# Stepwise changes to a minibinder against a Pseudomonas aeruginosa MBG domain-containing protein

Target sequence: LMGKLAITPATLTVEAQDQSKVYGNADPALTHVVHGLKNGDSAADVLNDGSLARVAGEDVGQYRIHQGSIGLNNLQGSNYVLQFVAGLLGSIVG

Starting minibinder: DNENDENMSPDEVDRRMQRIVIQGYPLALAQAKGDPKAMKRATKAFYKMMKELKERMAARAAQ

Here is the predicted structure of the unmutated complex.
Amino acid sequence: LMGKLAITPATLTVEAQDQSKVYGNADPALTHVVHGLKNGDSAADVLNDGSLARVAGEDVGQYRIHQGSIGLNNLQGSNYVLQFVAGLLGSIVG
Amino acid sequence: DNENDENMSPDEVDRRMQRIVIQGYPLALAQAKGDPKAMKRATKAFYKMMKELKERMAARAAQ
């Protein structure tokens, strides 16, 4: 009989990058980095076409950047478990 | 609402805000377009924000 074989998914981490803007300006593009791709997979092989989002607000202050609509896709995404690390957008005095 | 962001303590937010203010200072200077008065205002604002963040973190540490 075959021995036991256990295959566990790899962990993919999506980390939102902190951003700065001067109060009154449009938001910069929200960006992220991806860690933990395996087997030559690209981010497009694993993640959907989702986008980061942020807590609403325009005053000087800080606004959490959250996962938004980013998720695992139906291609190689089933081979991964997704972890998300939040970022901050800072609106500062110019 | 939140995905895995329960670990952002007030100190972590303030430390990240210090880096964010440092990143933003060149943006404010660029927006001044070489006007000396605008550059002085941006510089004063930068040091004020940095001082306020440092003082806020120090006040929490004194608890």

All structures and binding outcomes below are computer predictions, not measurements.

## Round 1: V to S at position 13

V13, in the binder's first helix, rested against target Q62. With serine there, the design ranked worse and was set aside. S13 and binder D14 both hydrogen-bonded to Q62, but binder I20 lost its backbone hydrogen bond to target S20. The new bonds may not have repaid that loss and the smaller nonpolar surface.

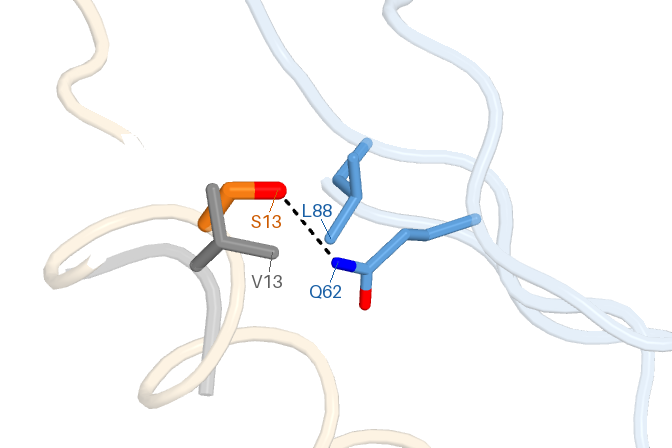
V to S at position 13 beside target Q62 and L88, with the old side chain gray, the new one orange and target residues blue. Here and below, any dashes link polar atoms that lie close in one sampled model; the discussion ignores those that don't recur across predictions.

## Round 2: I to P at position 22, A to G at position 45

I22, in the first helix, had no lasting target contact, while A45, in the second, lay against target V93. Predicted affinity rose, and both changes were kept. P22 made no steady contact and G45 only grazed V93, but binder M8, M17 and Q31 gained contacts with target G87, L88 and V22, respectively. Both new residues alter backbone flexibility, so the helices may have settled differently.

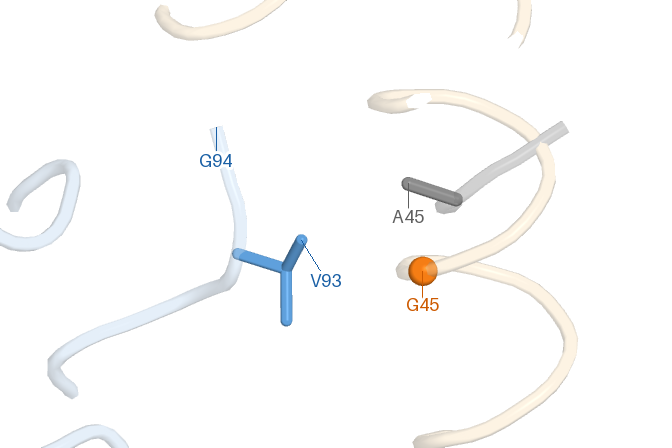
A to G at position 45, with target V93 and G94.

## Round 3: M to T at position 8, I to F at 20, Y to M at 25, M to Y at 49

Loop residue M8 lay against target A86, G87 and L88, I20 against D18, S20 and L88, and M49 against V60 and I92. Y25 brushed target I92. The variant scored far below the best design so far and could not be placed reliably. Three nonpolar contacts had been reshaped together, perhaps crowding the interface with rings.

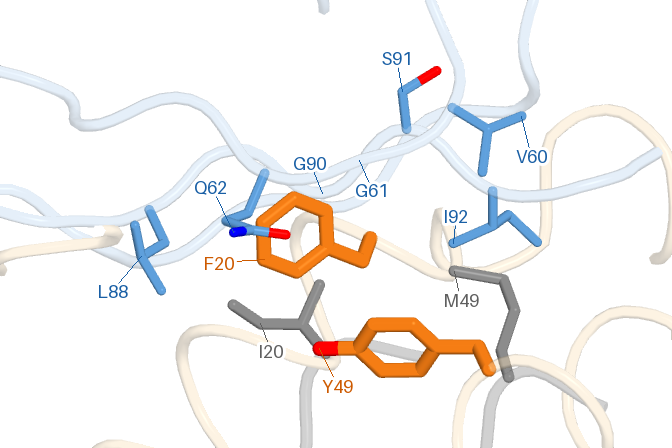
I to F at position 20 and M to Y at 49, overlaid on the earlier pose near target V60, L88 and I92.

## Round 4: I to L at position 20, M to F at position 49

I20 met target D18, S20 and L88, and M49 met V60 and I92. The pair came out far behind in the prediction, with no dependable binding geometry. Both replacements were hydrophobic, suggesting that shape mattered at one or both sites.

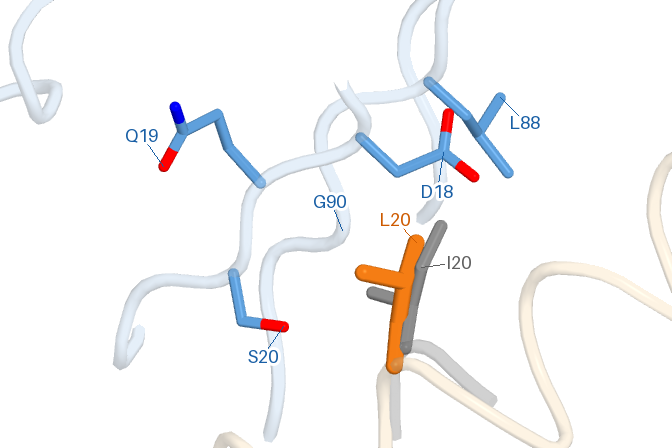
I to L at position 20, with target D18, S20 and L88.

## Round 5: R to K at position 19, Q to R at 23, Y to D at 25, G to A at 45

R19 formed a salt bridge with target D18, while Q23, Y25 and G45 lightly touched target S20, I92 and V93, respectively. Predicted affinity fell sharply, and the arrangement became uncertain. Alanine had already been accommodated at 45, so suspicion fell more on the others, such as a charge replacing the ring at 25.

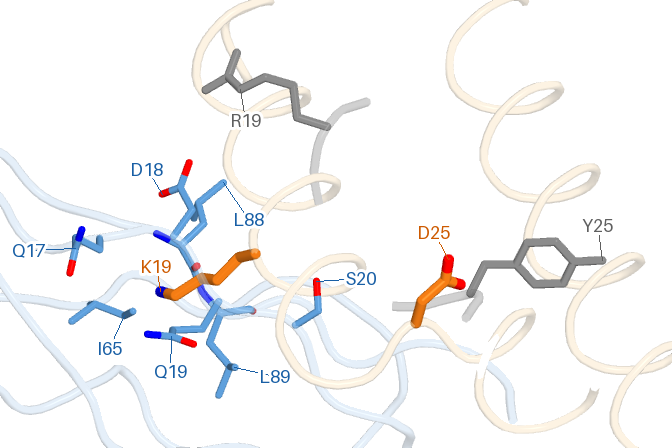
Y to D at position 25 and R to K at 19, overlaid on the earlier pose near target D18, S20 and L88.

## Round 6: V to S at position 21

V21, in the first helix, sat against target I92. This single change ranked far worse and left no trustworthy complex. A small hydroxyl side chain probably could not replace valine's hydrophobic cover of I92.

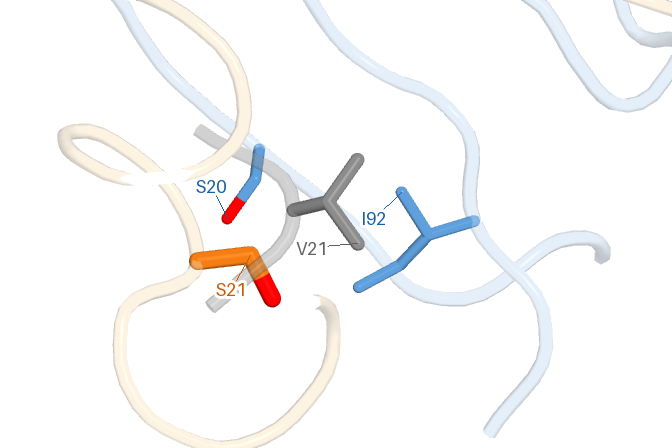
V to S at position 21, with target S20 and I92.

## Round 7: E to I at position 6, V to S at 13, Q to I at 23, L to V at 27

Loop residue E6 had no steady partner, and V13 contacted target Q62 and L88. Q23 and L27 skimmed target S20, with L27 also reaching V22. The combination came out ahead in the prediction and became the best design so far. S13 and binder D14 hydrogen-bonded to Q62, I23 and V27 made only light contacts, and I6 had no steady one. Since S13 alone had ranked worse, the gain probably depended on the accompanying changes or those from round 2.

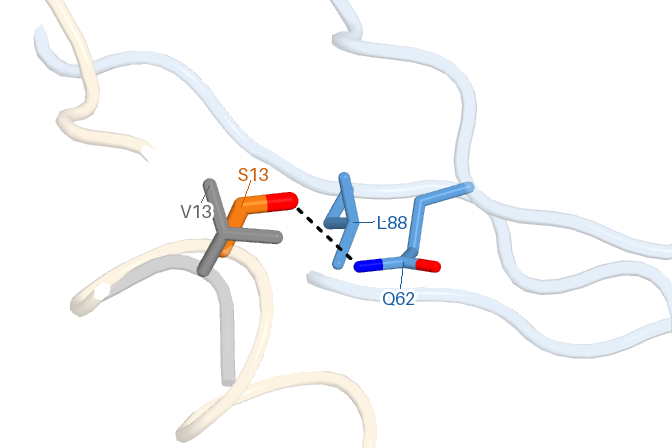
V to S at position 13, with target Q62 and L88.

## Round 8: M to L at position 17, Y to W at 25, R to E at 41, R to K at 56

M17 leaned on target Q62 and G90, and Y25 grazed I92. From the second helix, R41 hydrogen-bonded to the target's G94 backbone and R56 to Q62. The set was expected to reduce affinity greatly, and no convincing complex emerged. Glutamate cannot donate arginine's hydrogen bond, though any of the four changes could have contributed.

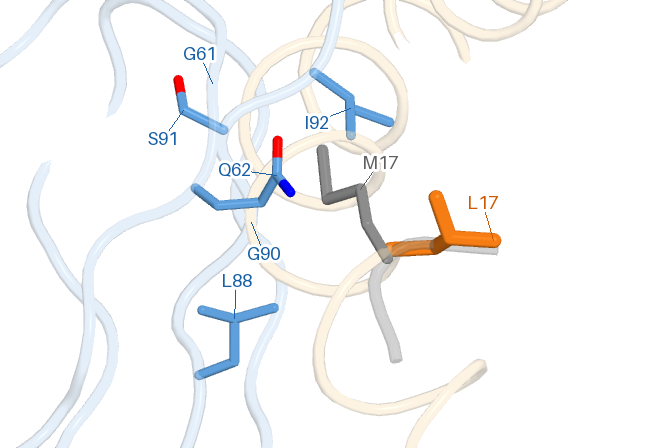
M to L at position 17, overlaid on the earlier pose near target Q62, L88 and G90.

## Round 9: D to E at position 5

D5, in the N-terminal loop, formed a salt bridge with target R64 and touched F84. The variant ranked about level and was not adopted. E5 kept both contacts and reached target H66, while binder N4 gained hydrogen bonds to the target's L82 and F84 backbone. These additions brought no evident benefit.

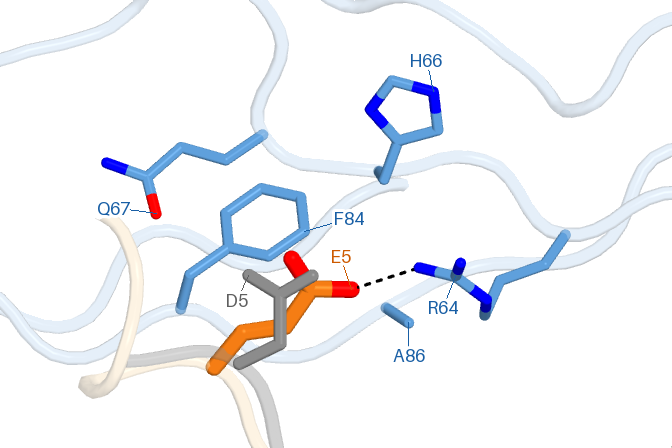
D to E at position 5, with target R64, H66 and F84.

## Round 10: R to P at positions 19 and 56

R19 by now had no persistent target contact, while R56 hydrogen-bonded to target Q62. The design scored far below the best design so far, and its placement was unresolved. Proline lacks a backbone amide hydrogen and may have disrupted either helix, besides removing the bond from R56.

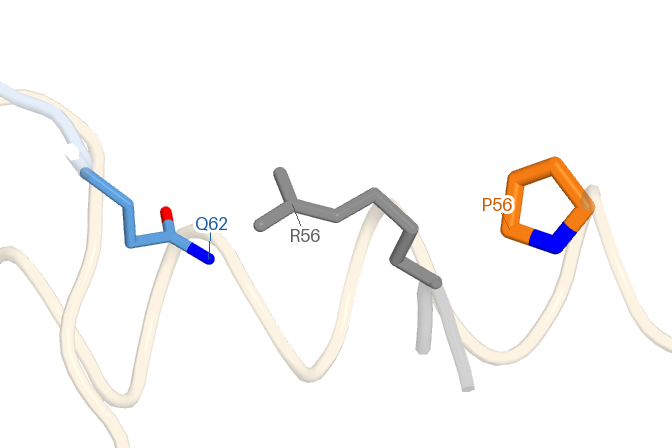
R to P at position 56, overlaid on the earlier pose beside target Q62.

## Round 11: I to V at position 6, Y to A at position 25

I6 had no stable partner, and Y25 only brushed target I92. Predicted affinity dropped steeply, with no reliable complex. Such sparse contacts did not explain the result, although the tyrosine may have supported the binder's own fold.

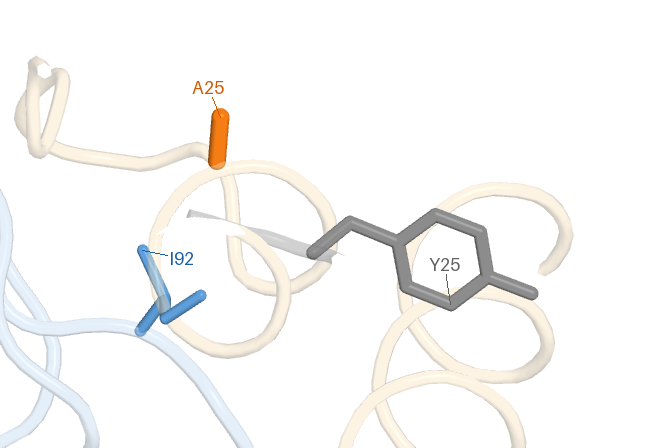
Y to A at position 25, overlaid on the earlier pose beside target I92.

## Round 12: N to F at position 2, G to M at 24, R to E at 41 and 56

N2, R41 and R56 hydrogen-bonded to target Q67, the G94 backbone and Q62, respectively, and G24 lay close to target S20 and I92. The variant ranked far worse and found no credible position. Lost hydrogen bonds, two charge reversals or crowding at 24 could each have been responsible.

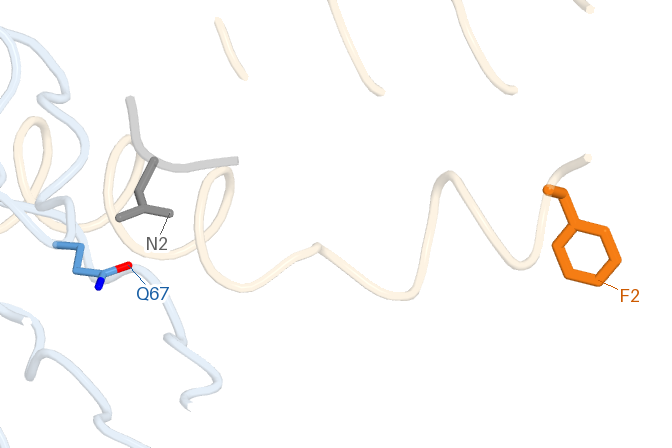
N to F at position 2, overlaid on the earlier pose beside target Q67.

## Round 13: L to I at position 53

L53, in the second helix, made glancing contact with target Q62. Isoleucine came out behind in the prediction. I53 had no steady contact, and binder D14 lost its hydrogen bond to Q62, although M17 regained target L88. Branching nearer the backbone may have disturbed the arrangement around Q62.

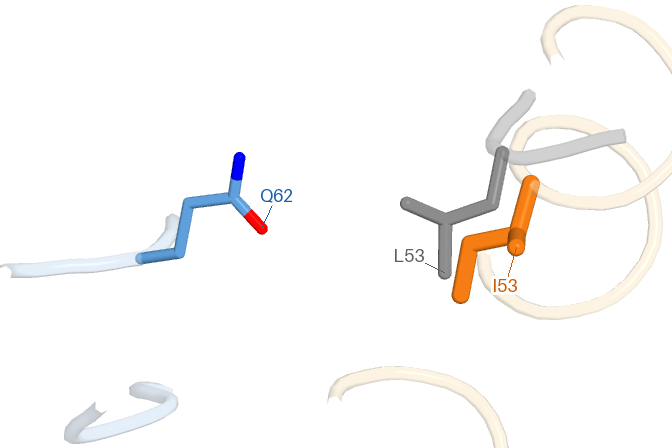
L to I at position 53, with target Q62.

## Round 14: D to Q at position 1, S to H at 13, R to F at 16, G to T at 24

D1 paired with target R64, S13 bonded to Q62, and G24 skimmed S20 and I92. R16 formed a salt bridge with target D18, hydrogen-bonded to the A86 backbone and touched L88. Predicted affinity fell heavily, leaving the complex ill defined. Removing the binder's charge from two salt bridges was one plausible cause.

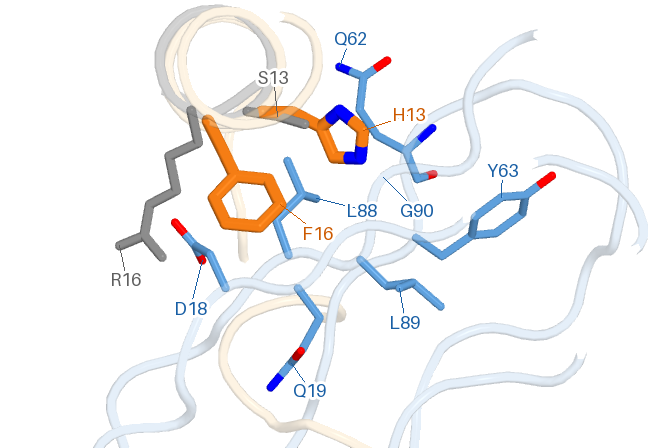
R to F at position 16 and S to H at 13, overlaid on the earlier pose near target D18, Q62 and L88.

## Round 15: K to R at position 51

K51, in the second helix, had no regular target contact. The prediction was essentially unchanged, and lysine stayed. R51 also made no steady contact, as might be expected of a like-charged swap away from the interface, though binder S13 gained a backbone hydrogen bond to target Q62.

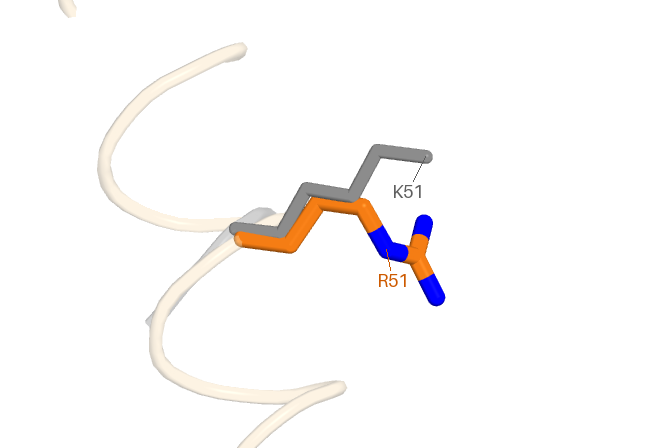
K to R at position 51, with no target residue near enough to draw.

## Round 16: R to Y at position 16, I to Y at position 20

R16 engaged target D18, A86 and L88, and I20 lay one turn along, against D18, S20 and L88. The pair ranked far worse, with no dependable placement. Tyrosine could not supply the salt bridge, and two rings may have been too bulky here.

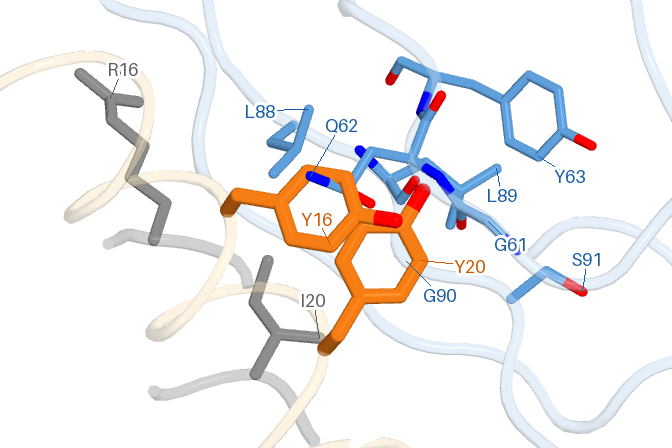
I to Y at position 20 and R to Y at 16, overlaid on the earlier pose near target Q62, L88 and G90.

## Round 17: G to L at position 45, L to A at position 53

G45 and L53 lightly touched target V93 and Q62, respectively. The changes were expected to reduce affinity severely, and the binding geometry was uncertain. Leucine may have overfilled a space that had held glycine or alanine, or A53 may have left a gap.

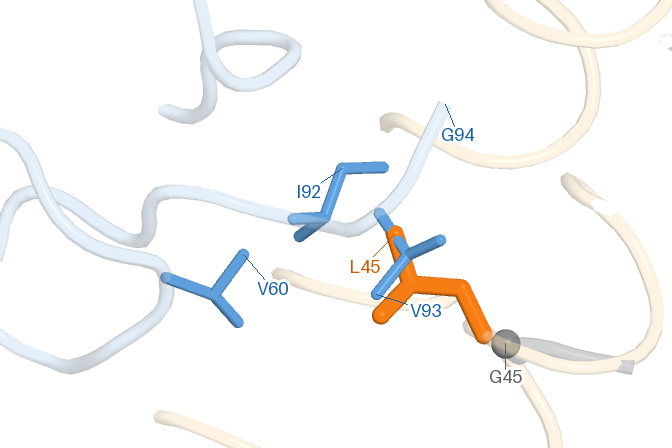
G to L at position 45, overlaid on the earlier pose near target I92, V93 and G94.

## Round 18: D to T at position 5

D5 held its salt bridge to target R64 and lay against F84. With threonine, the design scored above the best design so far and replaced it. T5 gave up the salt bridge and only grazed target Q67 and F84. However, binder N4 and I6 formed backbone hydrogen bonds with the backbones of target F84 and A86, and I6 settled against V85. Threonine favors extended backbones and probably helped the loop pair with this target strand.

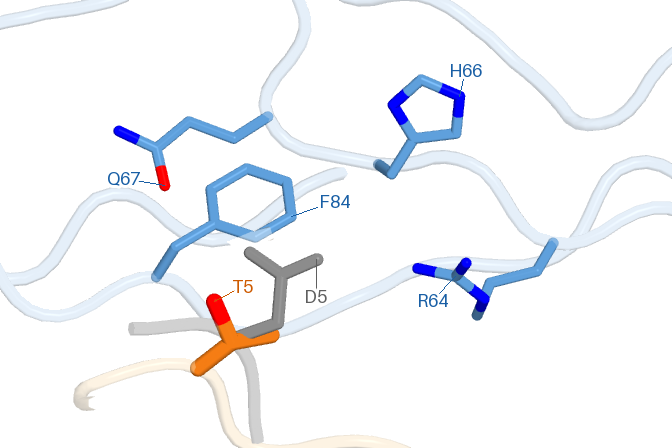
D to T at position 5, with target R64, Q67 and F84.

## Round 19: S to P at position 13, A to E at position 42

S13 hydrogen-bonded to target Q62, and A42, in the second helix, brushed G94. The variant fell far behind in the prediction and had no well-defined complex. Proline removed the hydroxyl and may have strained the helix, while glutamate added bulk and charge near the target's terminus.

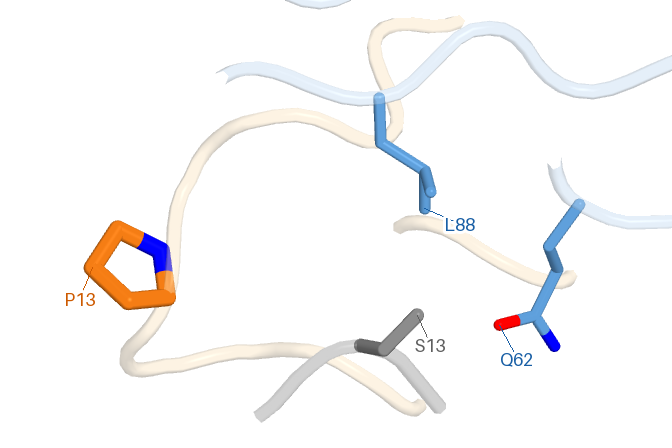
S to P at position 13, overlaid on the earlier pose near target Q62 and L88.

## The final design

The best design overall came from round 18 and carried the changes of rounds 2, 7 and 18. It ranked far better than the start, and its interface was predicted with confidence.

Final sequence: DNENTINMSPDESDRRMQRIVPIGYPVALAQAKGDPKAMKRATKGFYKMMKELKERMAARAAQ

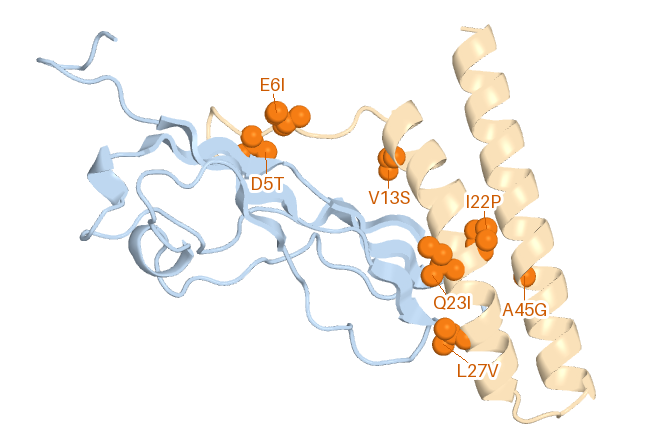
The final complex, with the target pale blue, the binder pale orange and side chains differing from the start as orange spheres.

## What the target wants from a binder

The predictions favored an N-terminal segment whose backbone, at binder positions 4 and 6, paired with target F84 and A86. Threonine at 5 served better than an acidic partner for target R64, and I6 covered target Q83 and V85.

The favored nonpolar contacts placed binder M8 against target A86 to L88, M17 against Q62 and G90, I20 against D18, S20 and L88, V27 against V22, and M49 against I92 and V93. Among polar contacts, binder R16 engaged target D18 and A86, S13 and D14 bonded to Q62, Q31 to N25, and R41 to G94. Serine at 13 succeeded only alongside other changes.

Single changes argued against serine at binder position 21, where hydrophobic valine was favored, and against isoleucine in place of L53. Less certainly, because the changes came in groups, the predictions discouraged replacing R16, I20, Y25, R41, M49 or R56, putting bulky residues at 24 or 45, and introducing proline at 13, 19 or 56.